The target is a cyclase, or possibly one domain of it, and the binder is a nanobody. The site combines a helical face with neighboring loops rich in proline, and most of its side chains are nonpolar.

Target sequence: MSLETNKELIRRFYTEIDAGNIDALDELVDENYLDHSPAPFPGLEASGREGLKQEFRLFWEATPGTHRIEDQVAEGDKVVTRLLCSGTHTGDLPGIPATGNRMEMTATVIHRIENGRIAEKWSDKDVLAMLQQLGVIPAATR

Starting nanobody: QVQLQESGGGLVQAGGSLRLSCAASGNTSDIALIGWYRQAPGKEREFVAAIFRSGYAVYADSVKGRFTISRDNAKNTVYLQMNSLKPEDTAVYYCASATEGYWGQGTQVTVSS

This is the structural model for those sequences.
């Protein structure tokens, strides 16, 4: 597939999950999807695409919001996306009751595309900044 | 109700190591994040490190590479391994689940030059 087609696939992925269209992942994500950088809130035992759906349900209910694409680069079978993730903490995360706080978290995500589907993910996320905005950890002083 | 009890503080020379323990008891099932905070005399309490039940850890910049937080879920205990200690690490160290308002009594760490 072309580099631009791969970028469009990732853009559609974020559009669908921001719209809450979890079942769209059946078209977009490989059944054996592998995330090398899973979210810090485990408790779901499914792996692959089904594991991704379970993770998304958790965040969709707990921190509804959006993934704004700030930049994309593609080469070979990979797409790198720089994101600003934002949401409002209106539902419970495991061990963190809803705070009502708004939050923003930057992320850089690498997706590998295979057979027109997302097959693998590596990500770096600013989890400490998120926890500070939720008030779980006080902001750093220097 | 959750109770947190720190142990392992003491006097150590600069460059040395110390391991703090935080034993959690009571209804801990709802606590996803337990952390270490420290307060030196005349200073505000500051974040050191925290760990999720999953083992995912976050660190303050001032301790990255020197301190390691870990947990033993079977013992319901969180550990802070402090290596390459410096005099500026001297503080009372508190174990906390700050969101729920559970704090330990604190343990003194003194790093001499």

All structures and binding effects described here are inferred by computation, not observed in experiments. Residues are numbered sequentially along each chain, without an antibody numbering scheme.

In the starting model, the nanobody's CDR1 and CDR2 loops and part of its framework meet the target's Pro40 to Pro42 loop, Gly95, the helical residues Val127, Leu128 and Leu131, and the tail from Val136 onward. Every mutation is in the nanobody, and each variant is compared with the working design, the best one so far.

## Variant 1: along CDR2

What does Tyr56Met + Val58Trp + Tyr59Glu do to the starting design?

Prediction: The variant ranks far worse and is set aside. Originally, Tyr56 rests on the target's Pro40 and Val127, Val58 meets Val127, Leu128 and Leu131, and Tyr59 only grazes Leu128. The variant cannot be placed reliably. Tryptophan may crowd the helix, but the lost rings or new charge could also be responsible.

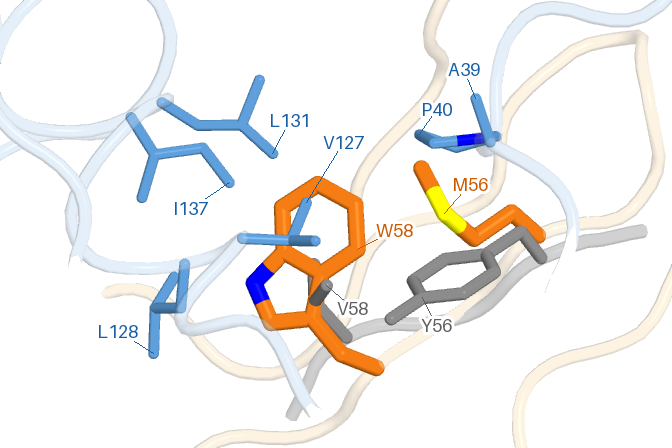
Val58Trp and Tyr56Met are overlaid on the earlier pose near Pro40, Val127, Leu128 and Leu131, with old side chains gray, new ones orange and target residues blue. Dashes in these pictures mark polar contacts in a single prediction; the text goes by what most predictions agree on, which may be fewer bonds.

## Variant 2: a pair of phenylalanines

How does Ser54Phe + Thr99Phe, in CDR2 and CDR3, fare?

Prediction: Binding is much less likely, by the model, and the starting design stays. Ser54 hydrogen-bonds to the backbone of the target's Pro40 and touches Pro42, while Thr99 brushes Val136. No dependable pose emerges after the change. Phenylalanine lacks serine's hydroxyl, and either ring might be too bulky.

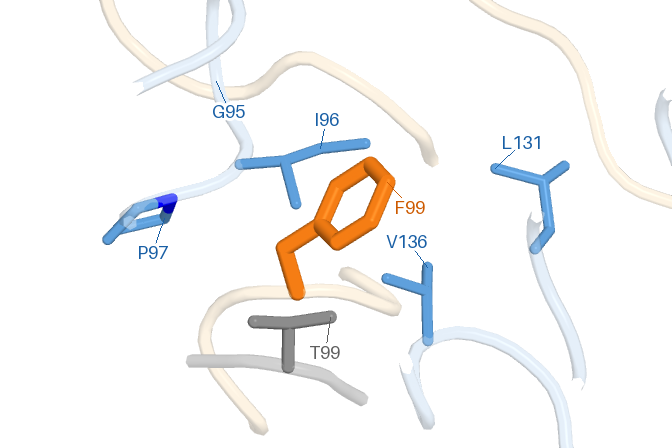
Thr99Phe is laid onto the earlier pose beside the target's Gly95, Ile96 and Val136.

## Variant 3: position 32

What follows from Ala32Phe in CDR1?

Prediction: The ranking is essentially unchanged, so the mutation is not kept. Ala32 touches only the target's Gly95, whereas the ring also reaches Pro42 and Pro94. Nearby, the nanobody's Tyr37 gains the target's Ile137, but its Leu33 loses Val136. A wider footprint does not by itself ensure a better fit.

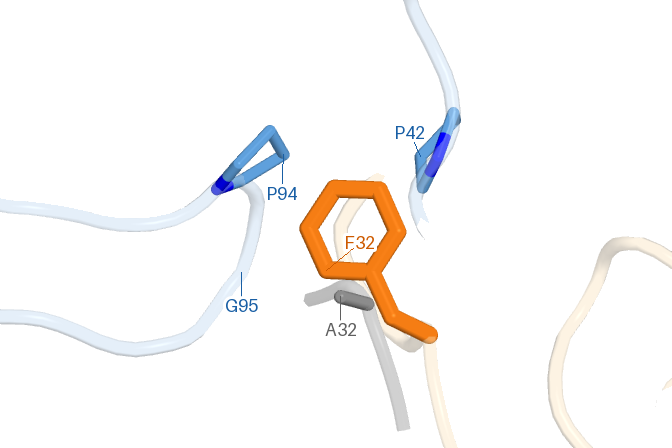
Ala32Phe is shown with the target's Pro42, Pro94 and Gly95.

## Variant 4: aliphatic residues in CDR2

What is the effect of Arg53Val + Val58Leu?

Prediction: The variant ranks better and becomes the working design. Neither arginine nor valine at 53 holds a steady contact. Leu58 keeps the target's Val127 and Leu128 but no longer meets Leu131, and the nanobody's Leu33 loses Val136. These contacts do not explain the gain, which could come from either mutation.

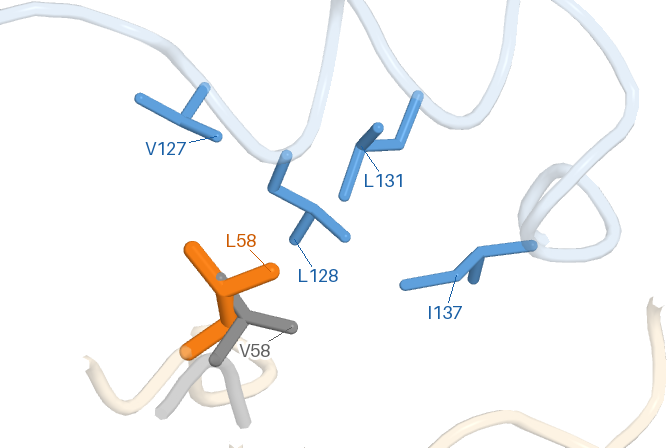
Val58Leu is shown against the target's Val127, Leu128, Leu131 and Ile137.

## Variant 5: position 56

How does the working design respond to Tyr56Ile?

Prediction: Its predicted affinity decreases, and Tyr56 stays. Tyrosine spans the target's Pro40 and Val127, while isoleucine retains only Pro40. The shorter, branched side chain probably cannot bridge loop and helix, so being hydrophobic appears insufficient here.

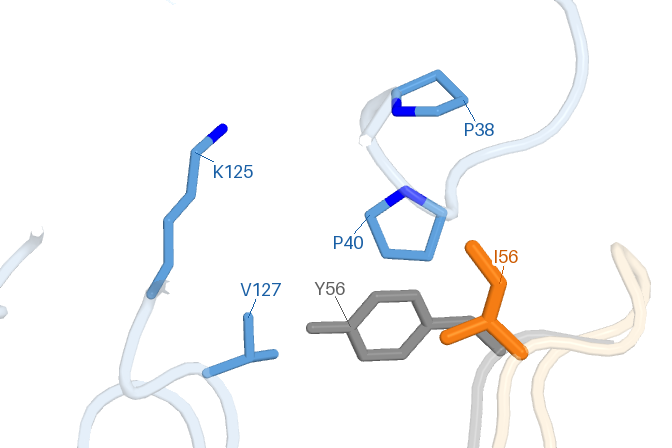
Tyr56Ile is shown with the target's Pro38, Pro40, Lys125 and Val127.

## Variant 6: position 99

What happens with Thr99Leu in CDR3?

Prediction: The mutation is predicted to stabilize the complex and is carried forward. Thr99 now rests on the target's Val136, and leucine keeps that contact while extending to Ile96. A longer side chain without a hydroxyl plausibly suits these nonpolar neighbors. Elsewhere, the nanobody's Glu44 gains the target's Ala140 and Arg142, and its Ala98 gains Pro138.

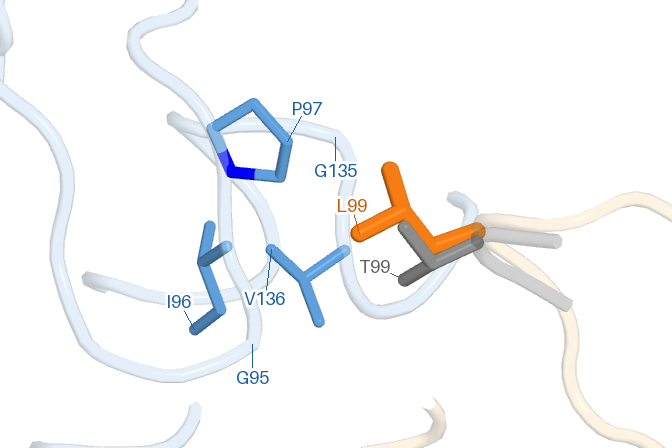
Thr99Leu is shown near the target's Gly95, Ile96 and Val136.

## Variant 7: CDR1 and CDR2 together

Where does Ser29Leu + Ala32Phe + Tyr56Phe stand?

Prediction: It ranks worse and is not adopted. Position 29 has no lasting contact in either form, and Phe56 keeps tyrosine's partners, Pro40 and Val127. Phe32 extends from the target's Gly95 to Phe41, Pro42 and Ile96, but the nanobody's Phe52 loses Phe41 and its Leu99 loses Ile96. The new ring may be displacing its neighbors, although the other mutations could contribute.

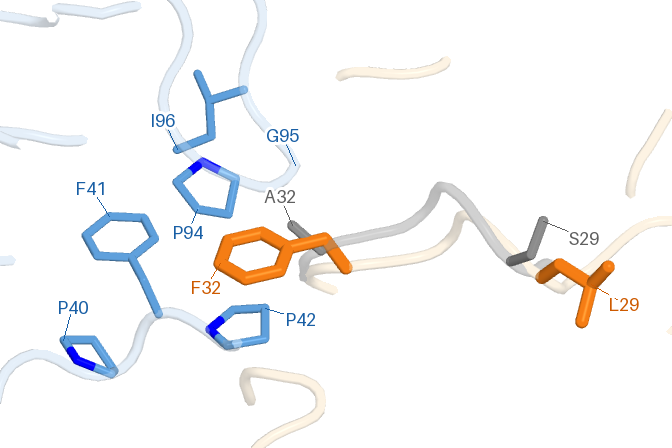
Ala32Phe and Ser29Leu are shown with the target's Phe41, Pro42, Gly95 and Ile96.

## Variant 8: the CDR2 aromatics

What does the model make of Phe52Leu + Tyr56Glu?

Prediction: Predicted affinity decreases sharply, and neither mutation is retained. Phe52 lies against the target's Pro40, Phe41 and Leu131, and Tyr56 against Pro40 and Val127. Without these rings, the model finds no convincing arrangement. A carboxylate is a poor match for proline and valine, but this pair does not isolate its effect.

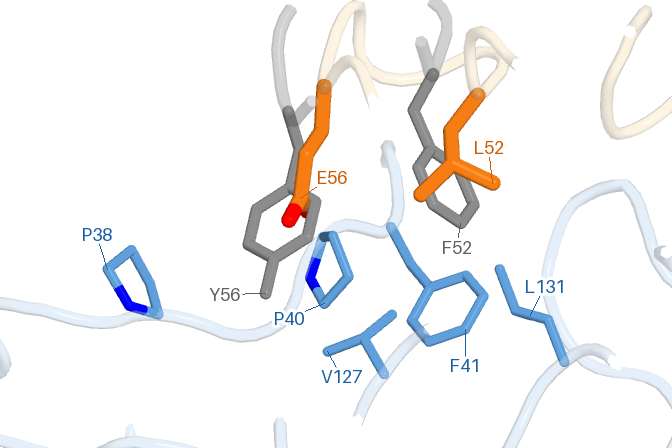
Phe52Leu and Tyr56Glu are shown with the target's Pro40, Phe41, Val127 and Leu131.

## Variant 9: positions 32, 52 and 57

What comes of Ala32Phe + Phe52Leu + Ala57Leu?

Prediction: The variant ranks far better and is the new working design. Leu52 keeps the target's Pro40 but gives up Phe41 and Leu131. Phe32 takes over both, while also covering Ile96, Val136 and alanine's old partner Gly95. Position 57 stays out of steady contact. The nanobody's Leu33 regains Val136, its Val53 reaches Pro42, and its Tyr56 adds Pro38.

A smaller residue at 52 may make room for the ring at 32, which would explain why Ala32Phe brings no gain beside Phe52. That remains an inference, and a role for Leu57 cannot be excluded.

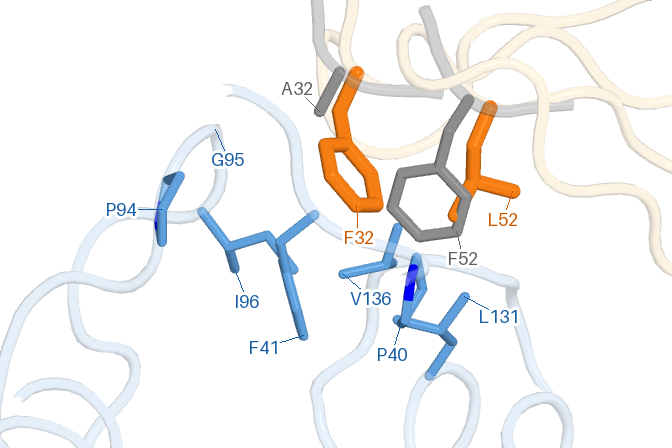
Ala32Phe and Phe52Leu are shown among the target's Pro40, Phe41, Ile96, Leu131 and Val136.

## Variant 10: beta-branched side chains

How does Phe32Ile + Leu99Val compare?

Prediction: This pair is predicted to destabilize the complex greatly and is dropped. Ile32 touches only the target's Gly95, giving up Phe41, Ile96, Leu131 and Val136. Val99 still meets Val136, leucine's only partner at this stage. The nanobody's Ser54 gains Pro42, while its Tyr56 loses Pro38. Lost packing at 32 is the likelier cause, though not an isolated one.

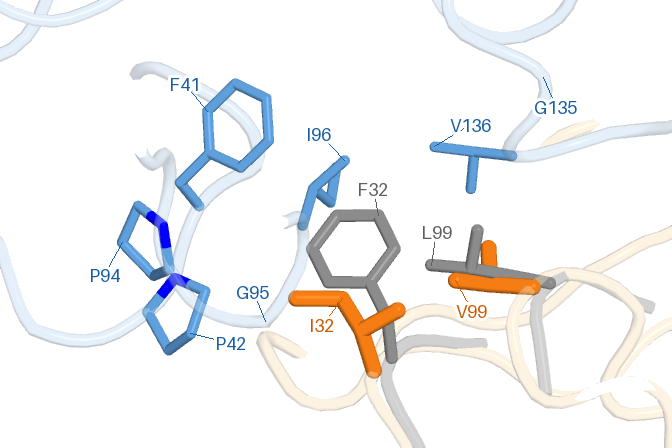
Phe32Ile and Leu99Val are shown with the target's Phe41, Gly95, Ile96 and Val136.

## Variant 11: positions 29 and 101

What results from Ser29Leu + Gly101Glu, in CDR1 and CDR3?

Prediction: The variant is far less likely to bind, by the model, so the working design stands. Neither position contacts the target steadily, before or after. The nanobody's Ala98 shifts from Pro138 to Val136, its Glu44 loses Ala140, and its Ser54 gains Phe41. Replacing a flexible glycine might reshape CDR3, but the contacts leave the cause unclear.

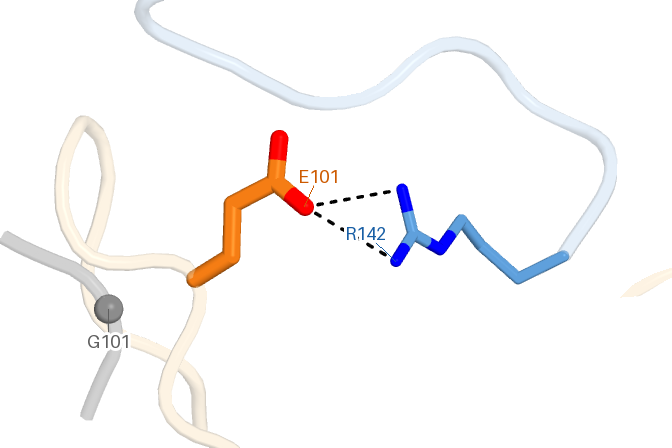
Gly101Glu is shown with the target's Arg142.

## Variant 12: position 58

What does Leu58Tyr change?

Prediction: The ranking is much worse, and Leu58 remains. Leucine sits on the target's Val127 and Leu128, whereas the tyrosine variant yields no trustworthy pose. Together with the earlier variant containing Trp58, this suggests that the helical face leaves too little space for a large aromatic side chain.

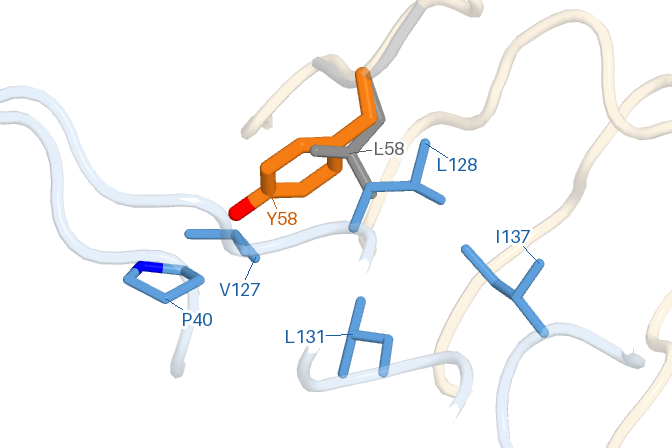
Leu58Tyr is superimposed on the earlier pose beside the target's Val127, Leu128 and Leu131.

## Variant 13: positions 56 and 58

How does Tyr56Glu + Leu58Val turn out?

Prediction: A large decrease in affinity is predicted, and both mutations are discarded. Tyr56 covers the target's Pro38, Pro40 and Val127, and Leu58 covers Val127 and Leu128. The variant has no well-defined placement. Because the starting design accommodates Val58, glutamate is the stronger suspect.

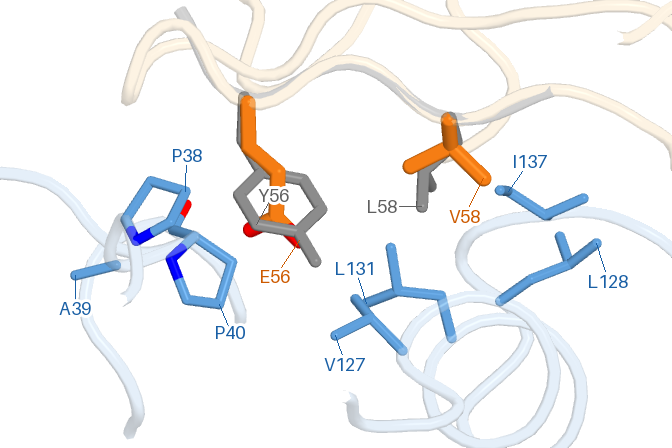
Tyr56Glu and Leu58Val are laid over the earlier pose near the target's Pro38, Pro40, Val127 and Leu128.

## Variant 14: another ring at 32

What is the outcome of Phe32Trp?

Prediction: The variant ranks worse, leaving Phe32 in place. Tryptophan meets the same target residues: Phe41, Gly95, Ile96, Leu131 and Val136. However, the nanobody's Leu33 loses Val136, and its Arg45 loses a backbone hydrogen bond with Thr141, although its Glu44 gains a hydrogen bond to the Arg142 backbone. The larger ring may nudge the surrounding interface out of position.

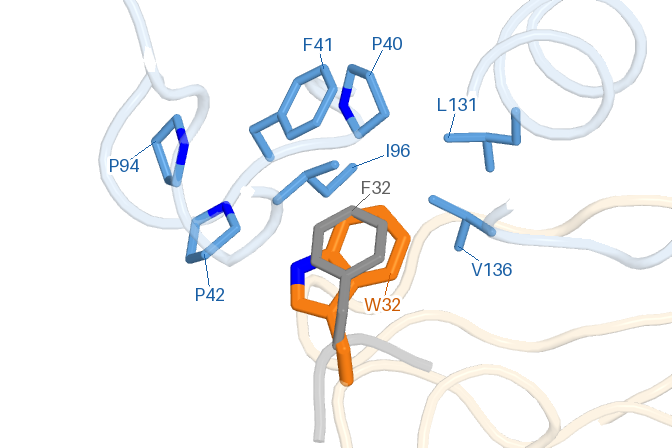
Phe32Trp is shown among the target's Phe41, Ile96, Leu131 and Val136.

## Variant 15: position 54

How does Ser54Lys affect the complex?

Prediction: Strong destabilization is predicted, so Ser54 is kept. Lysine trades serine's hydrogen bond to the target's Pro40 backbone for bonds to the backbones of Ala39 and Phe41, and it leans on Pro40. The nanobody's Tyr56 loses Pro38, and its Glu44 loses Arg142. The new bonds may not repay the cost of fitting a long, charged side chain against this loop.

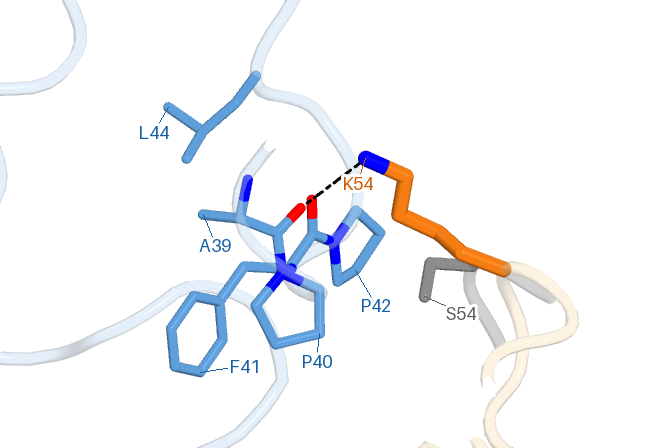
Ser54Lys is shown beside the target's Ala39, Pro40, Phe41 and Pro42.

## Variant 16: an acidic residue at 56

What does Tyr56Glu do by itself?

Prediction: It makes binding far less likely, by the model, and is not carried forward. Tyrosine lies across the target's Pro38, Pro40 and Val127, while glutamate merely skims the latter two. The nanobody's Ser54 gains some packing on Pro40. This isolated change supports the inference that a nonpolar patch prefers a broad ring to a charge.

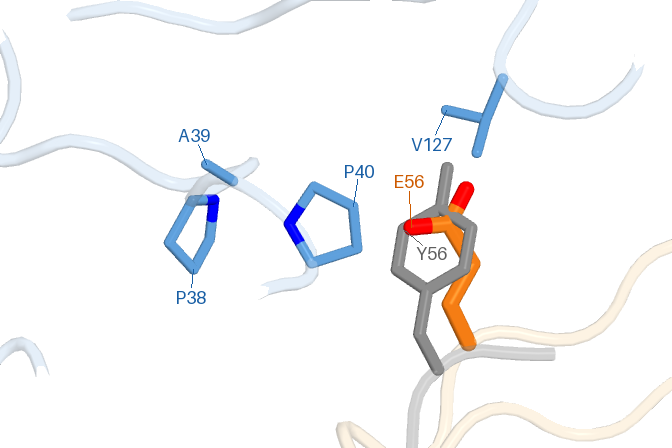
Tyr56Glu is shown with the target's Pro38, Ala39, Pro40 and Val127.

## The resulting design

Variant 9 is the best overall. It carries Ala32Phe + Phe52Leu + Arg53Val + Ala57Leu + Val58Leu + Thr99Leu, ranks far better than the start, and has a confidently modelled interface.

Final nanobody: QVQLQESGGGLVQAGGSLRLSCAASGNTSDIFLIGWYRQAPGKEREFVAAILVSGYLLYADSVKGRFTISRDNAKNTVYLQMNSLKPEDTAVYYCASALEGYWGQGTQVTVSS

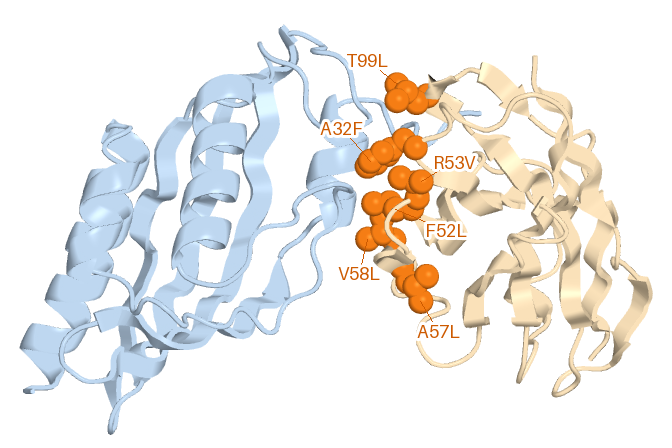
The whole final complex has the target in pale blue and the nanobody in pale orange, with side chains that differ from the start as orange spheres.

## What the target wants

The predictions favor nonpolar side chains of well-matched size. Phenylalanine at nanobody position 32, accompanied by leucine at 52, fits among the target's Phe41, Gly95, Ile96, Leu131 and Val136. Tyrosine at 56 bridges Pro38, Pro40 and Val127, and a small serine at 54 bonds to the Pro40 backbone. Leucine suits position 58 against the helix and position 99 against Val136. The separate contributions of Leu52, Val53, Leu57 and Leu58 remain unresolved.

The nanobody's Leu33, Tyr37, Glu44, Arg45, Phe47, Ala98 and Trp103 hold the target's tail from Val136 to Arg142, though none is tested by mutation.

The predictions disfavor tryptophan at 32, lysine at 54, isoleucine or glutamate at 56, and tyrosine at 58. Evidence from combined mutations also cautions against isoleucine at 32, tryptophan at 58, phenylalanine at 54 or 99, leucine at 29 and glutamate at 101.